# Exploring a nanobody interface with a YcfA family protein

The target is a bacterial YcfA family protein: MPFKYKEFEKKLTKLGYRVVRQKGSHVIFSDGKNTFPVPNHGSKNISPGVERQLLKILDLTINEFRKIK

The starting nanobody, numbered sequentially along its chain, is: QLQLVESGGGLVQAGGSMRLSCAASGSDFLYFMGWHRQAPGKQRELVAAIRVDRTKYDDSVKGRFTISRDNTKNTVYLQMNSLKVEDTAVYYCARLGGTGNDFDYWGQGTQVTVSS

Computed backbone of the complex, before any changes:
């Protein structure tokens, strides 16, 4: 089940990440030590490649990520 | 700003059980949490961690300690069973950073003393 930008943003915020800047369509998140970009294309789904890359950075499975409410 | 307050420590006989609580205020972000302990003269060591539902334990406490989370109470627990004198330490709860390698926030600690 793919995620949209707003869903990713909500979950990252719950994990303690904050937006620190925006660079074009890319929103830069940080937890104070690590930063990474998330593309914001509005209602379009985040691509599977980007999703996998972000989950690898977070060290979470997709099922674990879905449980963050 | 996240504040963490540990409670539930005290004196217990070896073989006994004790439950520690870590109440969070100012945040509802308890998905990445851990318990550490520091015995006198020793380095602080990770005891148990929880990332969402994935748990990890130090080998010295496996099978005896259980970490859990109750999101409705904004609280993380450490259930300690079959306690040993070597479990004597100050226990700290802490929030893990996003990668799980760094701790951003620490509680004040609660003393656990196990007597023989």

Nothing here comes from an experiment: all structures and effects on binding are a model's predictions.

## 1. Phe29 and Tyr31

With the starting nanobody as the reference, what happens on changing its Phe29 to Tyr and Tyr31 to Gln?

Prediction: Affinity falls, and the reference stays. In the reference, Phe29 rests against target Thr13 and Lys14, while Tyr31 meets target Ile68 and hydrogen-bonds to the Lys69 backbone. The variant cannot be placed reliably, so its contacts are unknown and neither replacement can be singled out.

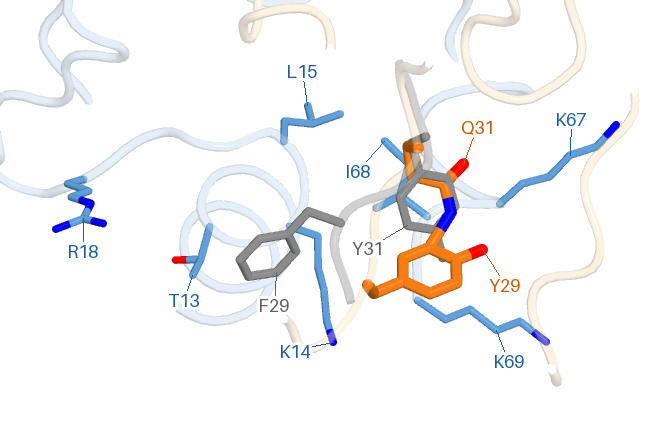
Phe29 to Tyr and Tyr31 to Gln near target Lys14, Ile68 and Lys69, with old side chains gray, new ones orange and target residues blue. These views use one predicted model apiece and draw its polar contacts as dashes; some don't hold up in repeat predictions, and the text doesn't count them.

## 2. Arg51 and Arg54

How does the binder respond to Arg51 to Gly with Arg54 to Asn?

Prediction: Expected affinity falls sharply. Arg51 normally hydrogen-bonds to the backbone of target Leu58, and Arg54 forms salt bridges with target Asp59 and Glu64. No dependable complex emerges, but removing positive charge opposite this acidic patch is a plausible cause.

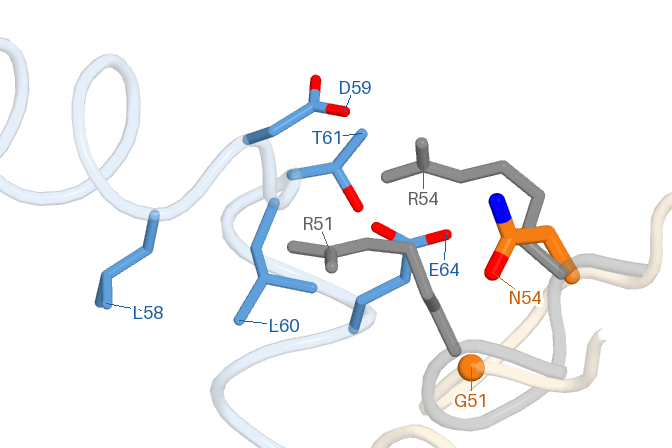
Arg51 to Gly and Arg54 to Asn, superimposed on the reference pose beside target Leu58, Asp59 and Glu64.

## 3. Tyr31 and Asp53

What follows from changing binder Tyr31 to Asn and Asp53 to Gln?

Prediction: There is a large fall in computed affinity. The neutral amides remove both the ring lying against target Ile68 and the charge paired with target Lys67. Either loss could matter, and the variant's position on the target is uncertain.

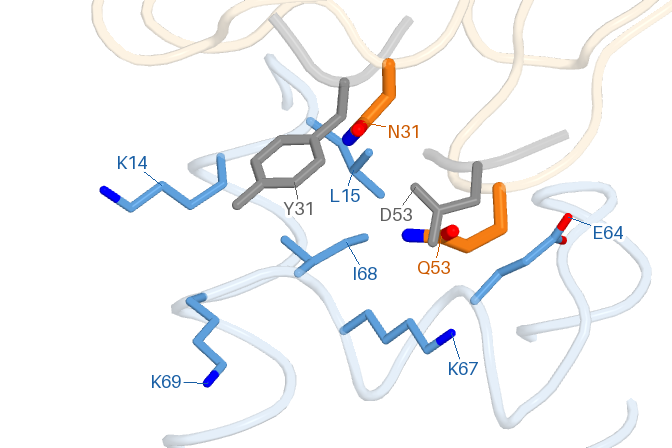
Tyr31 to Asn and Asp53 to Gln near target Lys67, Ile68 and Lys69.

## 4. Thr99

Does binder Thr99 to Leu make a difference?

Prediction: Modelled affinity holds about level, so Thr99 stays. Leucine keeps threonine's contact with target Asn34 and also reaches Ile57, showing that an added hydrophobic contact need not bring a gain.

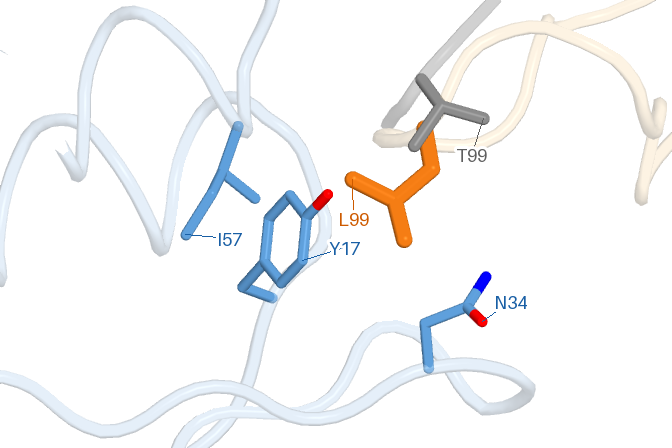
Thr99 to Leu beside target Tyr17, Asn34 and Ile57.

## 5. Phe29 and Gly97

What comes of pairing Phe29 to Trp with Gly97 to Asn in the binder?

Prediction: Little changes in predicted affinity, and neither replacement is kept. The larger ring extends beyond target Thr13 and Lys14 to Leu15 and Gly16. Asn97 only grazes target Asp31 and Lys33, much as glycine grazes Asp31.

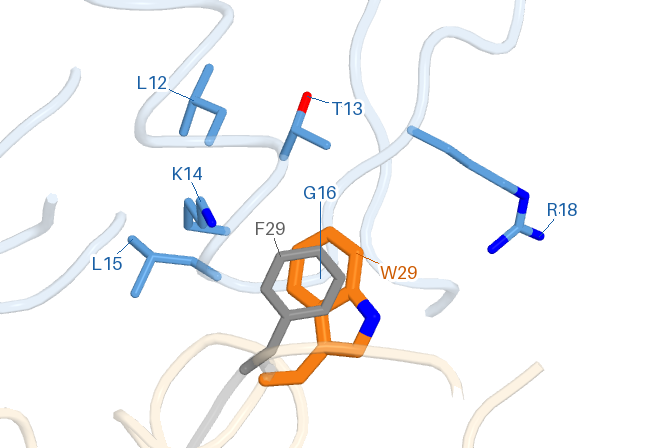
Phe29 to Trp near target Thr13, Lys14, Leu15 and Gly16.

## 6. Asp28 and Thr99

How does a binder carrying Asp28 to Trp and Thr99 to Asp fare?

Prediction: Its expected affinity roughly matches that of the reference, which stays. Trp28 settles against target Gly16, whereas Asp28 only brushes target Lys14. Meanwhile, position 99 loses most of its contact with target Asn34. The effects may cancel, or both may be small.

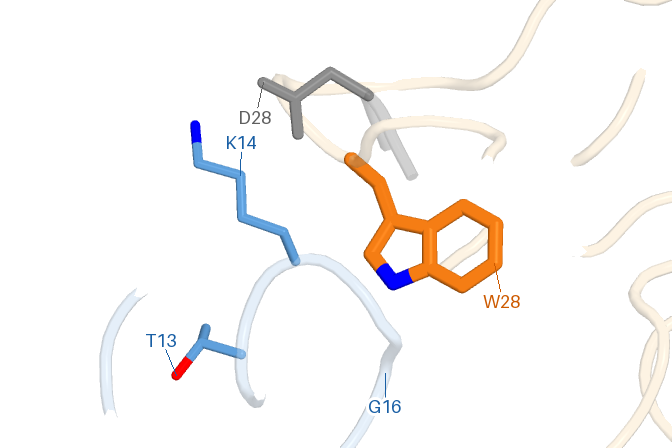
Asp28 to Trp beside target Thr13, Lys14 and Gly16.

## 7. Phe29

What does binder Phe29 to Gln do on its own?

Prediction: Computed affinity is essentially unchanged, and the replacement is not adopted. Glutamine gives up target Thr13 but still lies against Lys14, suggesting that an aromatic ring is dispensable here.

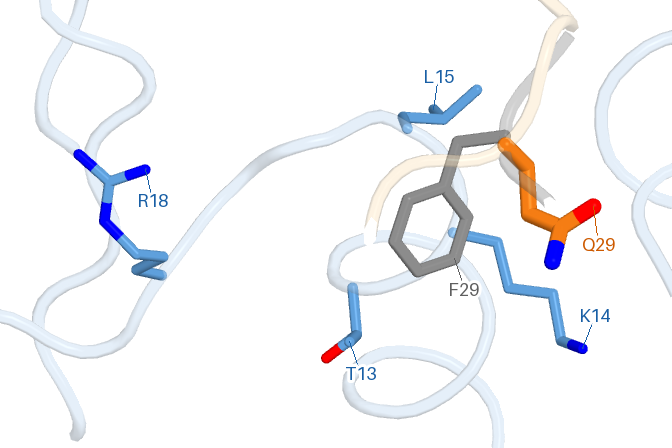
Phe29 to Gln near target Thr13 and Lys14.

## 8. Arg51

What is the effect of binder Arg51 to Pro?

Prediction: Modelled affinity falls steeply, and no trustworthy pose remains. Proline cannot supply arginine's hydrogen bond to the backbone of target Leu58. It also restricts the binder's backbone, so a distorted CDR2 loop may contribute.

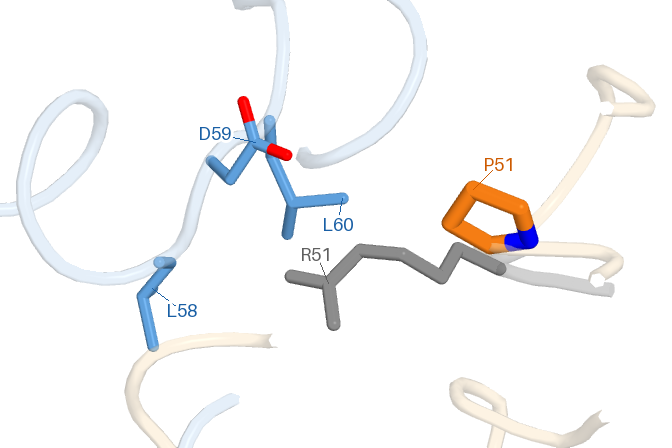
Arg51 to Pro beside target Leu58, Asp59 and Leu60.

## 9. Phe29

Where does Phe29 to Ser leave the binder?

Prediction: Expected affinity stays about the same, and the starting design remains the reference. Serine loses the contact with target Thr13 but touches Lys14 and hydrogen-bonds to its backbone. That bond may compensate for the missing ring, or the ring may contribute little.

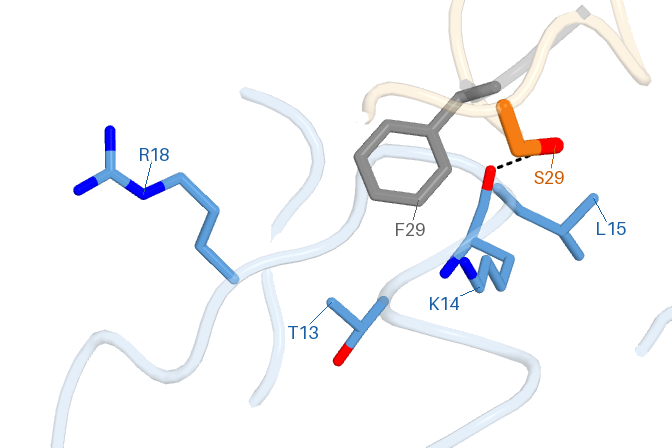
Phe29 to Ser near target Thr13 and Lys14.

## 10. Gly97

How does binder Gly97 to Arg compare with the reference?

Prediction: Computed affinity rises, and this variant becomes the reference. Glycine hardly reaches target Asp31, whereas arginine lies against target Lys33. Nearby, binder Thr99 gains contact with target Tyr17 and a hydrogen bond to target Asp31. Since arginine and lysine are both positive, the benefit probably comes from packing or a repositioned CDR3 loop.

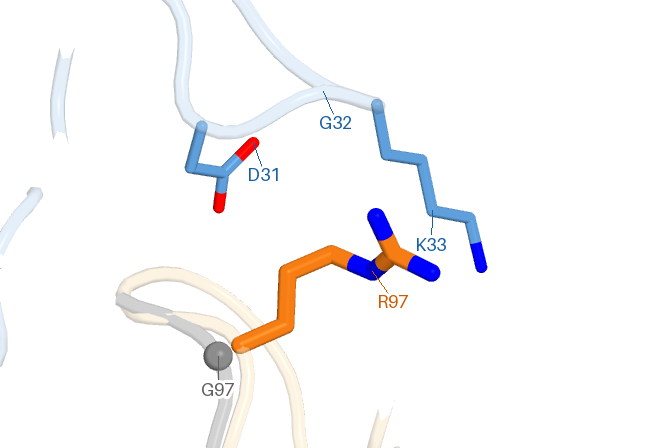
Gly97 to Arg beside target Asp31, Gly32 and Lys33.

## 11. Phe29 and Gly100

With Arg97 in place, what do binder Phe29 to Ser and Gly100 to Ser do together?

Prediction: A large rise in modelled affinity makes this the new reference. Ser29 keeps the contact with target Lys14. Where Gly100 has no lasting partner, Ser100 hydrogen-bonds to target Asp31 and Asn34, bonds to Asp31 through its backbone too, and rests against Lys33.

Elsewhere, binder Asp28 gains a salt bridge with target Arg18, binder Arg51 meets target Leu60, and binder Arg95 bonds to the backbone of target Asp31. Binder Thr99 gives up hydrogen bonds to target Asp31 and Asn34. The small hydroxyl side chain of Ser100 seems well suited to this polar loop, although no variant tests it alone.

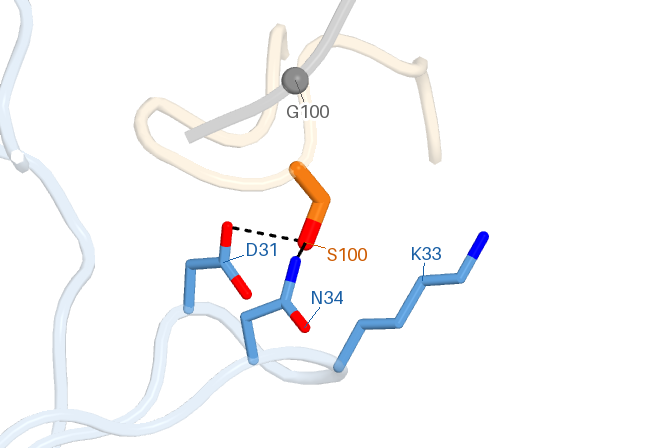
Gly100 to Ser beside target Asp31, Lys33 and Asn34.

## 12. Phe32

What results from binder Phe32 to Ser?

Prediction: Expected affinity falls far below that of the reference. Phenylalanine spans target Leu15 and Leu60, but serine reaches only Leu15. The salt bridges from binder Asp28 to target Arg18 and from binder Arg51 to target Asp59 also disappear. New hydrogen bonds from CDR3 apparently cannot make up for the missing hydrophobic bulk.

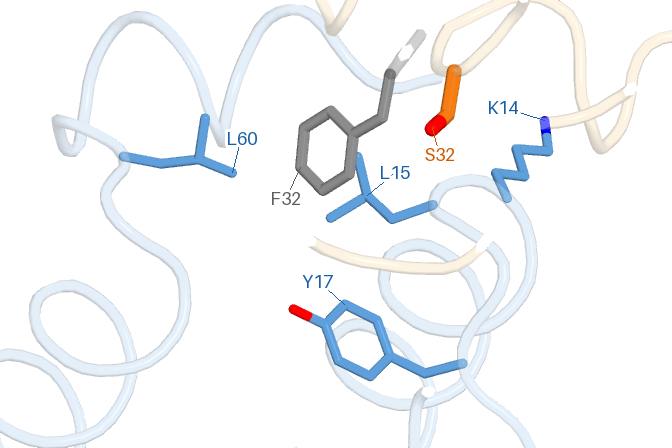
Phe32 to Ser near target Leu15, Tyr17 and Leu60.

## 13. Ser29 and Tyr31

How do binder Ser29 to Asn and Tyr31 to Ile play out?

Prediction: The pair brings a steep fall in computed affinity and leaves the binding pose unresolved. In the reference, Ser29 touches target Lys14, while Tyr31 contacts target Leu15 and Ile68 and bonds to the Lys69 backbone. Isoleucine is hydrophobic but lacks tyrosine's reach and hydroxyl, a possible explanation that does not exclude a role for Asn29.

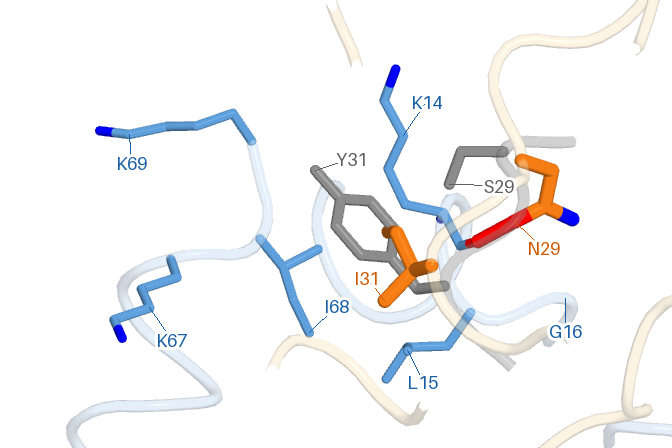
Ser29 to Asn and Tyr31 to Ile near target Lys14, Leu15, Ile68 and Lys69.

## 14. Asp28 and Arg51

What if the binder takes Asp28 to Ser and Arg51 to Thr?

Prediction: Modelled affinity falls heavily. These short, neutral side chains cannot reproduce the salt bridges to target Arg18 and Asp59, and threonine probably misses arginine's contacts with target Leu58 and Leu60. Without a reliable structure for the variant, this remains an inference.

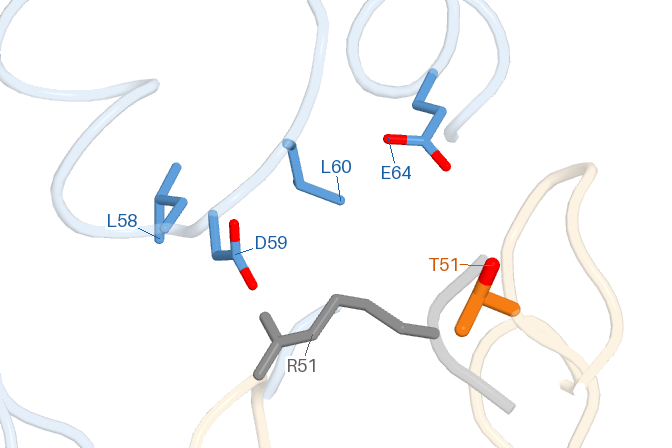
Arg51 to Thr beside target Leu58, Asp59 and Leu60.

## 15. Arg97

Does binder Arg97 to Tyr shift the balance?

Prediction: Expected affinity falls by a wide margin. Tyrosine retains contact with target Asp31 and Lys33, adds Gly32 and removes the like-charge pairing with Lys33, so local contacts do not explain the result. However, binder Arg51 loses its hold on target Leu58, Asp59 and Leu60, suggesting that a CDR3 replacement can unsettle CDR2.

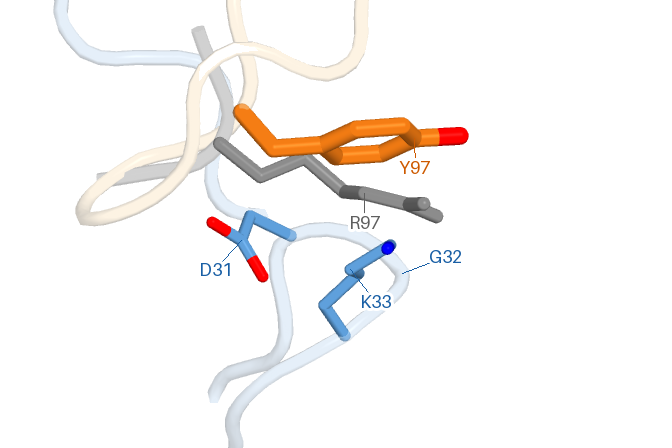
Arg97 to Tyr beside target Asp31, Gly32 and Lys33.

## 16. Tyr31 and Ser100

What happens with binder Tyr31 to Leu and Ser100 to Gln?

Prediction: Computed affinity falls sharply, and the reference stands. Leucine cannot make tyrosine's hydrogen bond to target Lys69, and glutamine may be too long for serine's place beside target Asp31 and Asn34. The complex is too uncertain to show new contacts, and the two effects cannot be separated.

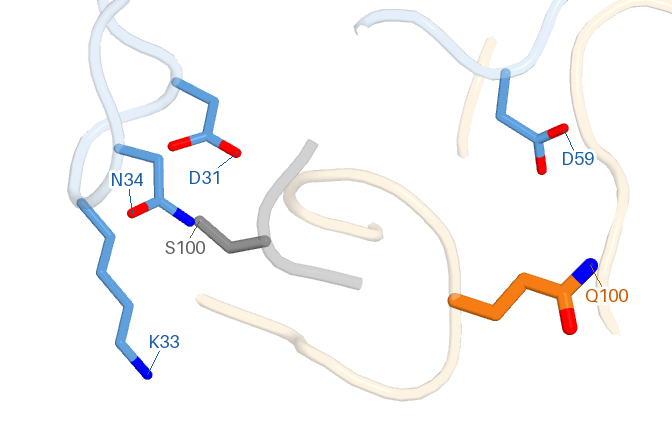
Ser100 to Gln, superimposed on the reference pose near target Asp31, Lys33 and Asn34.

## The resulting design and what the target wants

Variant 11 is the best overall, carrying Phe29 to Ser, Gly97 to Arg and Gly100 to Ser. Its predicted affinity is far above that of the starting nanobody, and its interface is modelled with moderate confidence.

Its sequence is: QLQLVESGGGLVQAGGSMRLSCAASGSDSLYFMGWHRQAPGKQRELVAAIRVDRTKYDDSVKGRFTISRDNTKNTVYLQMNSLKVEDTAVYYCARLRGTSNDFDYWGQGTQVTVSS

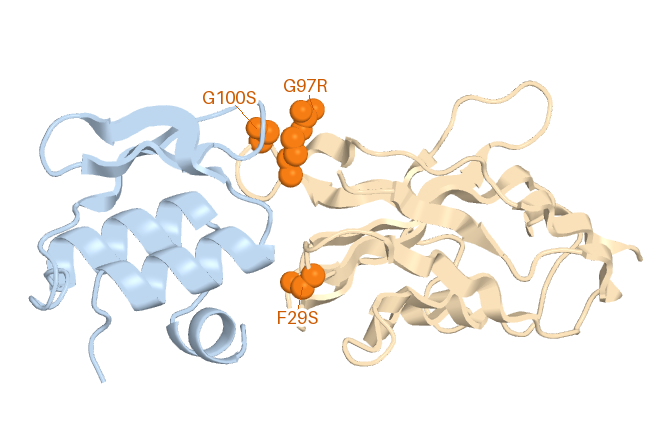
The whole final complex, with the target pale blue, the binder pale orange and side chains that differ from the start as orange spheres.

In CDR1, the predictions favor a bulky hydrophobic Phe32 across target Leu15 and Leu60. They also appear to favor Tyr31, which meets target Leu15 and Ile68 and hydrogen-bonds to Lys69, although it is only ever replaced alongside another residue. Binder position 29 is more tolerant, accepting Phe, Gln or Ser.

In CDR2, they favor complementary charge: Arg51 and Arg54 facing the target's acidic patch of Asp59 and Glu64, and Asp53 facing target Lys67. Of these, only Arg51 is tested alone. In CDR3, they favor a long Arg97 and a small, hydrogen-bonding Ser100 against the target loop from Asp31 to Asn34.

The predictions argue against removing the rings at binder positions 31 and 32, stripping the CDR2 charges, or placing tyrosine at 97. Extra bulk at binder positions 28, 29 and 99 shows no clear benefit in the variants tried, so an added contact is best judged by what happens across the whole interface.